Q: A tryptophan sits among the nonpolar side chains of this site, on an AraC effector-binding domain-containing protein. The binder is a 91-residue, three-helix miniprotein, and these are the sequences.

Target: MEPEIKSKSVFTVVGMKYRGKNENNEVPQFWDKFVPRMNEIKHAVGPAYGVMDNYDEKSGEFDYVAGLEVDSTADIPKGMVSMDVPERTYAVFTCTLPTLFEAFQHAYKTWLPQSGYKRAEGPEFEFYDENFNPEDENSKMYIYIPVVKT

Starting binder: SRLFDPSSPRGRTLFASIFFLFLLAALRYYRRLKREAGEGGDEEIRRKMRQRARRLRARFRTQLESMGFSEDEIESMLSRMRASLERLVRQ

Folding the sequences together gives this model.
Amino acid sequence: MEPEIKSKSVFTVVGMKYRGKNENNEVPQFWDKFVPRMNEIKHAVGPAYGVMDNYDEKSGEFDYVAGLEVDSTADIPKGMVSMDVPERTYAVFTCTLPTLFEAFQHAYKTWLPQSGYKRAEGPEFEFYDENFNPEDENSKMYIYIPVVKT
Amino acid sequence: SRLFDPSSPRGRTLFASIFFLFLLAALRYYRRLKREAGEGGDEEIRRKMRQRARRLRARFRTQLESMGFSEDEIESMLSRMRASLERLVRQ
């Protein structure tokens, strides 16, 4: 599996932010609150993202935002946040739900060490277009890993 | 690096992403049914949502099995998925 190396301009996601370790599987309960409220995001432009950032190896804590891309941060619903994801170069891996873990394993354990790139600072994320269907095992999704040439 | 271990922070994050995706799919389907139904379609919407929820849970189980989750973890997550889908329809 070879990624596409591509630049992606800054974009903004509005959604709910989780910070913690998810040691008690509490993130799914958190999404119970978010999913019914997604219609409140007035400026959504379609794509959905799951964004991980600010992982602290010592504590095991991470930020995680599930949300929708927006073209304006006006009218952010109470209890939601906006997150600007900066312009970066990414290694973009195409996968499906059945191959998701294999794709992450390949990206970090096989491709990255031999690629001539290293993981850059900044968020990594999954990208789901409007047509993504988890009932279709062939439905494509994308993993974006920020990279910089070594 | 334990990024790909289901017990690692990233493994736990990927699991949460999968849970989110199945809820999102259910929500998008529900909204489509509401747009198409017009007046008086609530019982038909609930019936279709129950059918879709059963398929989504079956697919979710298959996904978790492919990722190596234990039967206890899978049953716990299926119970949460069922409850979440029921709340979604009651909105």

What kind of evidence do we have?

A: Every structure is modelled, and every effect on binding is a prediction drawn from those models. Each variant is compared with the incumbent, the best design so far.

Q: Binder Ser76, in helix 3, has no stable contact with the target. Does S76Q leave affinity intact?

A: Yes, predicted affinity is about the same. Glutamine finds no lasting partner either, and the starting design remains the incumbent.

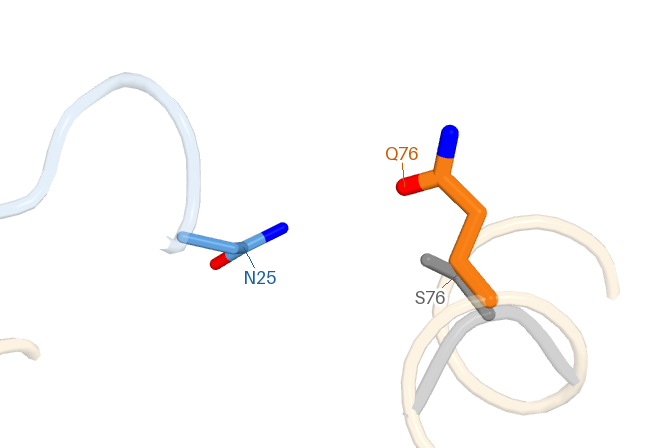
S76Q near target Asn25, with the old side chain gray, the new one orange and target residues blue. In every panel, a dashed line is a polar contact in that particular model; the description keeps to bonds found in a majority of the models.

Q: In binder helix 1, Leu14 rests against target Leu100, Phe101 and Phe104, and Leu27 against target Val35 and Met38. Arg80, in helix 3, grazes target Pro28 and Gln29. Should I prioritize L14I with L27H and R80D?

A: Yes, predicted binding rises, and this becomes the incumbent. Ile14 and His27 keep the same partners, while Asp80 only brushes target Pro28. Binder Arg12 and Leu23 gain contacts and Pro6 and Arg10 lose some, but no single replacement can take the credit.

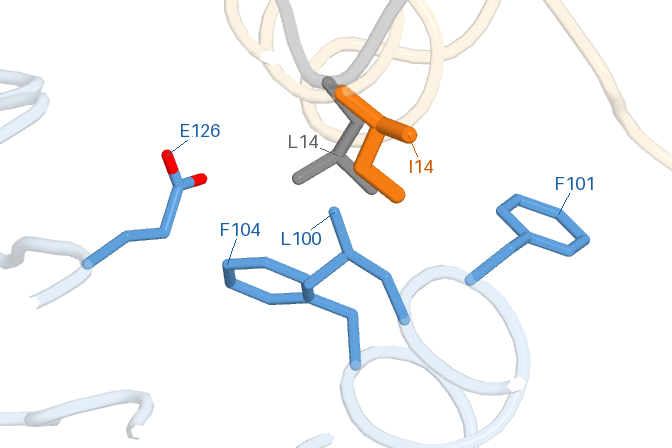
L14I beside target Leu100, Phe101, Phe104 and Glu126.

Q: Binder Ser76 still lacks a steady partner. Which way does S76Q shift affinity in this new background?

A: Neither way, by prediction. Gln76 again stays off the interface, so the incumbent keeps serine.

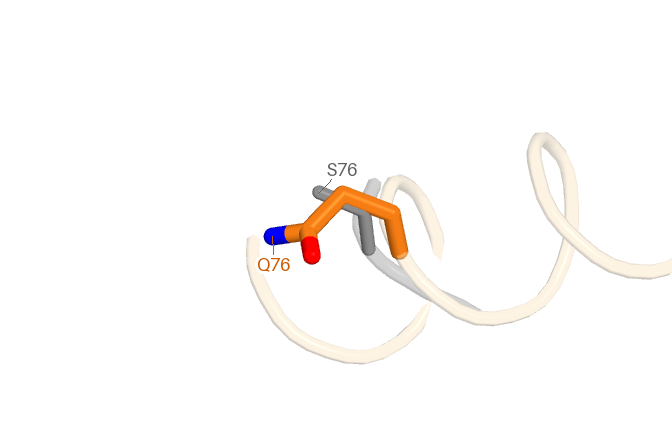
S76Q, with no target residue near enough to draw.

Q: Binder Phe22, in helix 1, touches target Leu97 and Pro134. What does F22L do to binding?

A: It leaves predicted binding essentially unchanged and is not kept. Leucine holds target Leu97 but loses Pro134, suggesting that a smaller nonpolar side chain suffices.

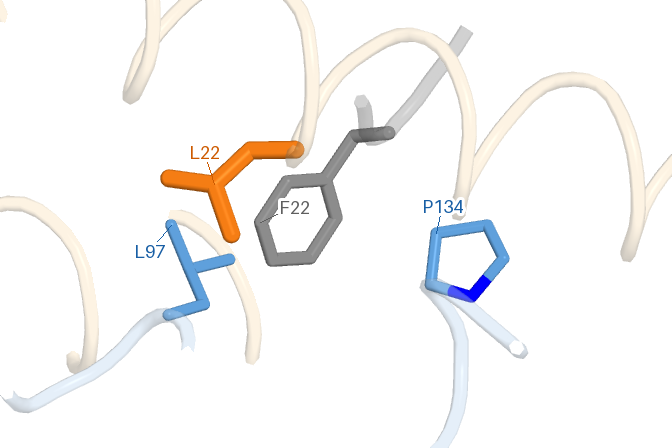
F22L with target Leu97 and Pro134.

Q: Binder Arg2, in the opening loop, and Thr62 and Ser66, in helix 2, make no steady target contacts. True or false: R2P with T62K and S66R would favor binding.

A: False; the variant is predicted to bind less well and is dropped. Arg66 reaches target Pro98, while Pro2 and Lys62 find no partners. Binder Arg10 loses a hydrogen bond to target Tyr108, which may contribute, though the responsible replacement is unclear.

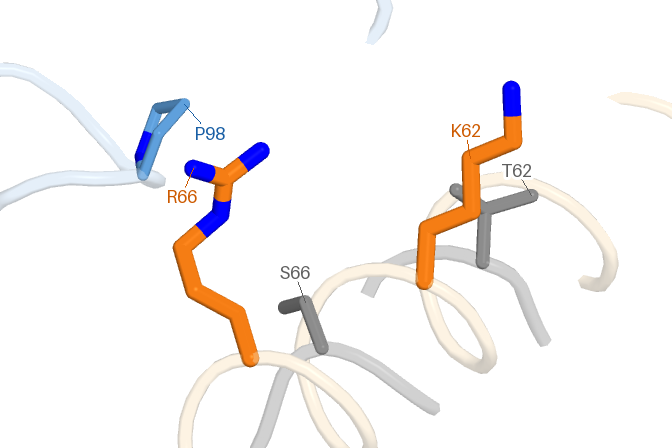
S66R and T62K near target Pro98.

Q: Binder Phe19, in helix 1, lies against target Pro28 and Trp31. Does affinity survive F19T?

A: No, predicted affinity drops sharply, so phenylalanine stays. Threonine touches both residues, but probably cannot cover their flat faces as an aromatic ring does. Binder Ser84 also loses its hydrogen bond to target Asp32.

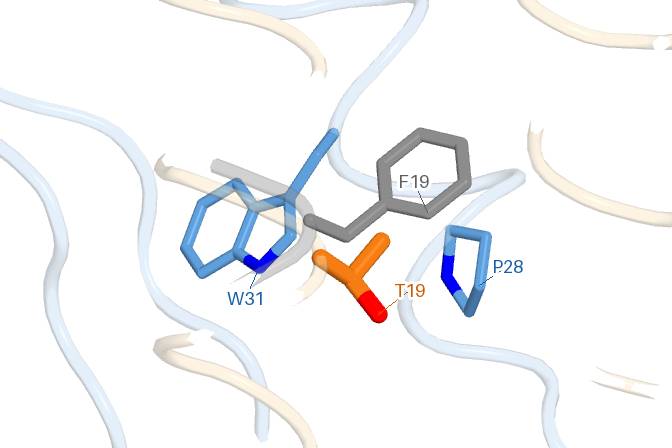
F19T against target Pro28 and Trp31.

Q: Neither binder Ser66 nor Ala83, in helix 3, has a steady target partner. Is S66R with A83G worth prioritizing?

A: No, predicted binding falls. Arg66 hydrogen-bonds to the backbone of target Pro98 and forms a salt bridge with target Glu102, so its contacts don't explain the loss. Gly83 has no partner and may loosen its helix. Both variants carrying Arg66 fare worse, but neither isolates it.

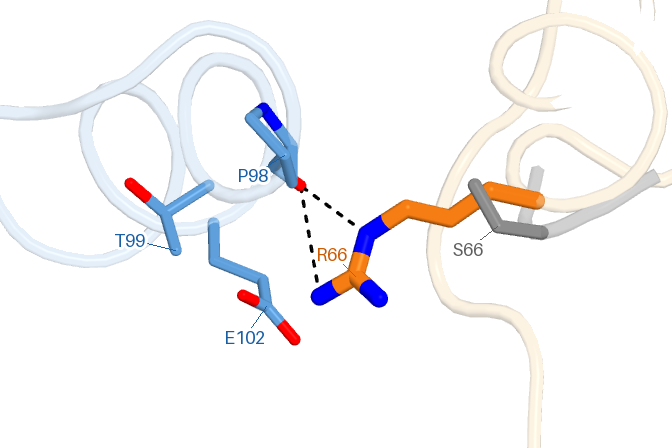
S66R near target Pro98, Thr99 and Glu102.

Q: In binder helix 1, Ser17 hydrogen-bonds to target Tyr64 and Glu126, and Phe20 nestles among target Trp31, Phe34, Val35 and Ala66. Predict the direction for S17K with F20S.

A: Downward, with a large predicted loss. Lys17 forms salt bridges with target Glu124 and Glu126, and Ser20 hydrogen-bonds to target Trp31 and Tyr64, but gives up Phe34, Val35 and Ala66. The polar gains probably cannot repay an emptied hydrophobic pocket and the cost of burying a charge. The incumbent stands.

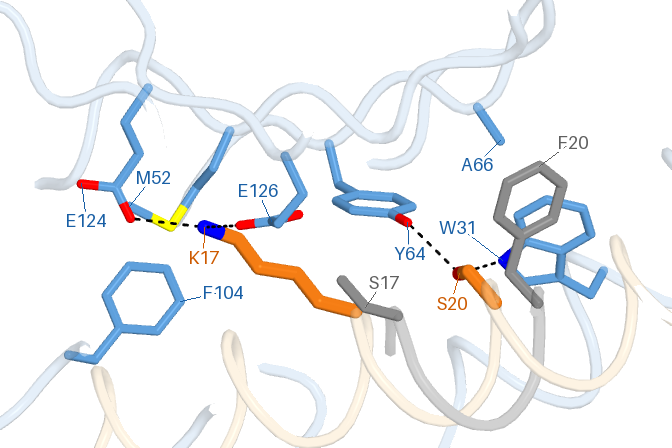
F20S and S17K among target residues including Trp31, Tyr64, Glu124 and Glu126.

Q: Binder Leu3, in the opening loop, skims target Phe101 and Gln105, while Phe19 covers target Pro28 and Trp31. Explain what L3A with F19R does.

A: It greatly impairs predicted binding and is discarded. Ala3 has no stable contact. Arg19 keeps target Pro28 and pairs with Asp32, but abandons Trp31, as do binder Ala16 and Leu23. Given the threonine result, losing the ring is the likelier cause.

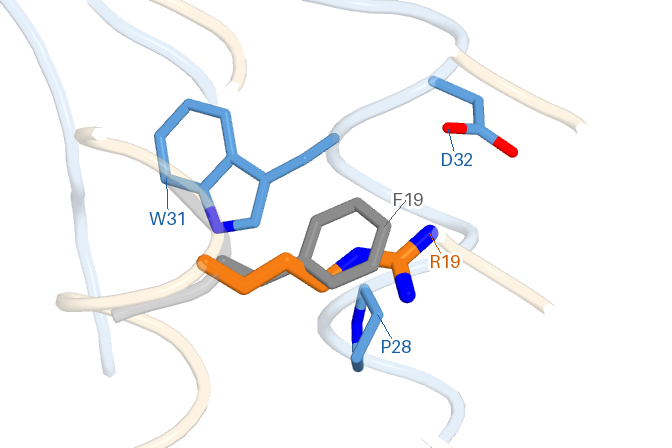
F19R with target Pro28, Trp31 and Asp32.

Q: Binder Arg87, in helix 3, forms a salt bridge with target Asp32. True or false: R87I would favor binding.

A: False; predicted binding is about level, and arginine stays. Isoleucine leans on target Pro36 instead. Either the salt bridge contributes little or the new nonpolar contact offsets its loss.

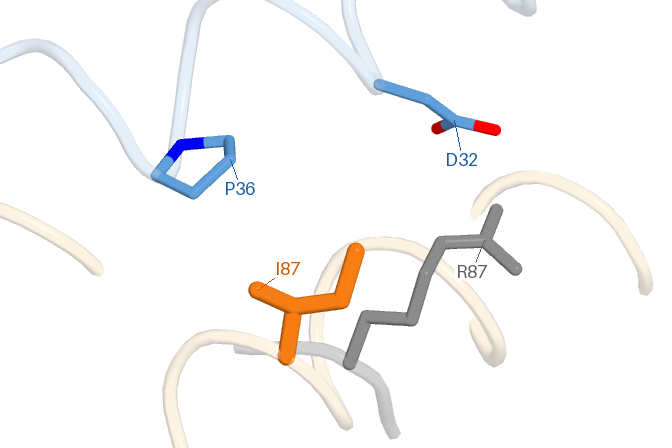
R87I with target Asp32 and Pro36.

Q: Binder Phe20 fills the pocket beside target Trp31, and Ser84, in helix 3, hydrogen-bonds to target Asp32. Does F20Y with S84D preserve affinity?

A: No, predicted affinity falls steeply, and the variant is dropped. The model cannot place the binder reliably, so its contacts are unknown. A hydroxyl may fit the nonpolar pocket poorly, and Asp84 could repel target Asp32; either might be responsible.

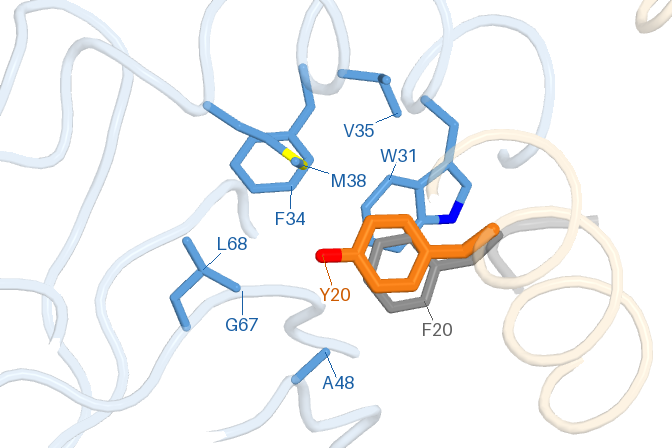
F20Y among target residues including Trp31, Phe34, Val35 and Met38.

Q: Binder Leu3 lightly touches target Phe101 and Gln105, Ala25 in helix 1 meets target Pro134, and Leu56 in helix 2 meets target Glu135. Should L3Y with A25S and L56I be a priority?

A: No, binding is predicted to weaken. Tyr3 makes a backbone hydrogen bond with target Gln105, Ser25 adds a hydrogen bond to Glu135, and Ile56 keeps its partner. These contacts don't account for the decline, though serine and isoleucine generally favor helices less than the residues they replace.

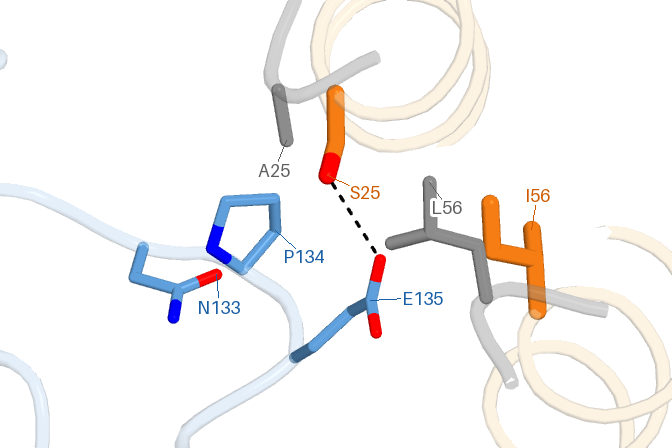
A25S and L56I near target Asn133, Pro134 and Glu135.

Q: In binder helix 2, Arg59 and Gln63 hydrogen-bond to the backbone of target Pro134 and Leu97, respectively. Binder Ser84 bonds to target Asp32. Where does R59P with Q63T and S84Y send affinity?

A: Far downward, by prediction, so the incumbent holds. No trustworthy bound arrangement emerges. Proline may disrupt helix 2, threonine may be too short to reach, and tyrosine may crowd the target, but these effects cannot be separated.

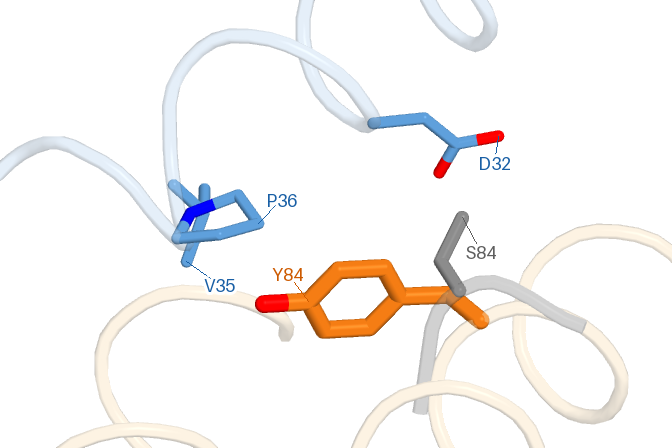
S84Y near target Asp32, Val35 and Pro36.

Q: Binder Pro6, in the opening loop, has no steady contact in the incumbent, and Phe19 sits against target Pro28 and Trp31. What does P6V with F19Y do?

A: It enhances predicted binding and becomes the incumbent. Tyr19 keeps both partners, consistent with this position needing a ring. Val6 grazes target Phe101, and binder Phe4 gains a backbone hydrogen bond with target Gln105. The gain could come from either replacement.

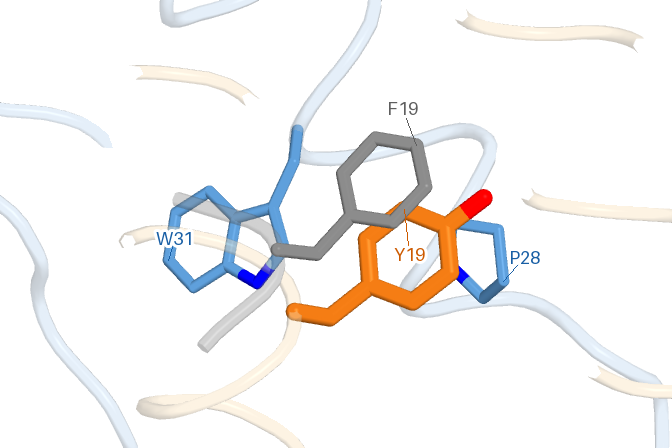
F19Y against target Pro28 and Trp31.

Q: Binder Ile14 contacts target Leu100, Phe101 and Phe104. True or false: I14V would favor binding.

A: False; predicted binding hardly changes, and isoleucine stays. Valine reaches all three residues, so this patch seems to tolerate aliphatic side chains of different sizes.

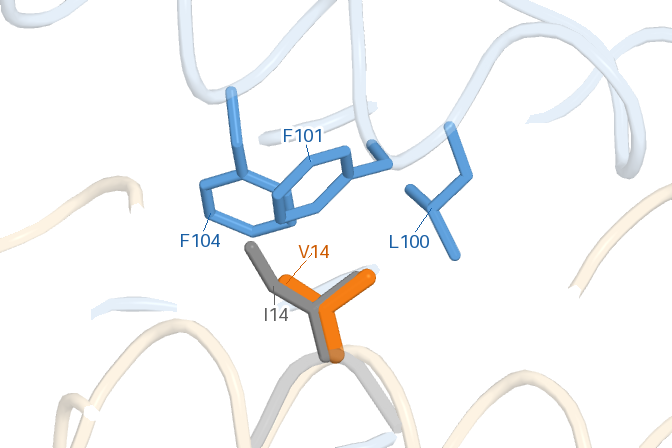
I14V with target Leu100, Phe101 and Phe104.

Q: Binder Thr13, in helix 1, touches target Met52 and Phe62. Does T13A leave affinity intact?

A: Predicted affinity actually increases, making this the incumbent. Alanine keeps both partners, while binder Ala16 and Ser17 gain packing against target Tyr64, and binder Arg12 reaches target Lys21. The smaller, helix-favoring side chain probably lets helix 1 settle closer.

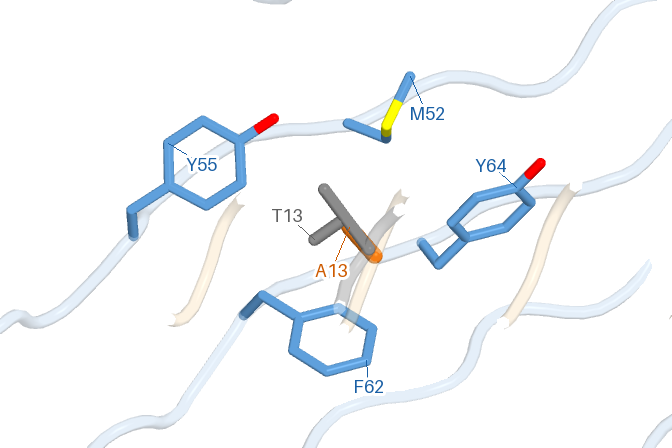
T13A with target Met52, Tyr55, Phe62 and Tyr64.

Q: Which design is best overall?

A: That one, which carries P6V, T13A, L14I, F19Y, L27H and R80D. It is predicted to bind far better than the start, with a confidently modelled interface.

Final binder: SRLFDVSSPRGRAIFASIYFLFLLAAHRYYRRLKREAGEGGDEEIRRKMRQRARRLRARFRTQLESMGFSEDEIESMLSDMRASLERLVRQ

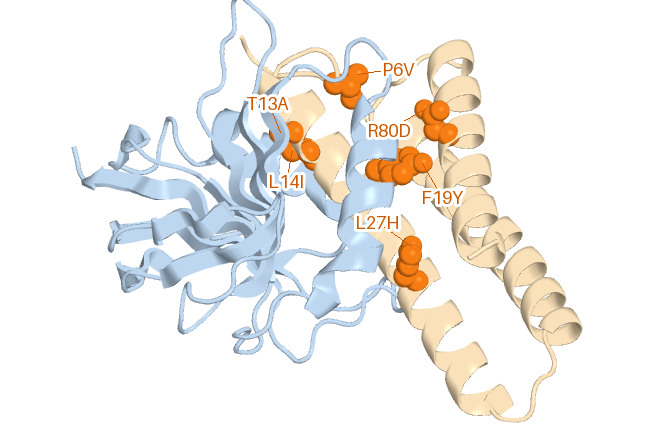
The final complex, with the target pale blue, the binder pale orange and side chains that differ from the start as orange spheres.

Q: What does this target want from a binder?

A: The predictions favor a largely nonpolar face on helix 1. They favor an aromatic ring at binder position 19, against target Pro28 and Trp31, and phenylalanine at 20, in the pocket of target Trp31, Phe34, Val35 and Met38. Position 13 does better with alanine than threonine, 14 accepts aliphatic side chains, and 22 takes phenylalanine or leucine.

The best model also keeps binder Ser17 bonded to target Tyr64 and Glu126, Gln63 to the backbone of target Leu97, and Ser84 to target Asp32. Binder Arg59 pairs with target Glu137. These residues change only alongside others, so their individual importance is uncertain. Positions 76 and 87 tolerate the replacements tried.

The predictions argue against trading the rings at 19 and 20 for small polar or charged side chains, even when new hydrogen bonds or salt bridges appear. More tentatively, they disfavor tyrosine at 20, arginine at 66, aspartate or tyrosine at 84, and proline or glycine inside the helices.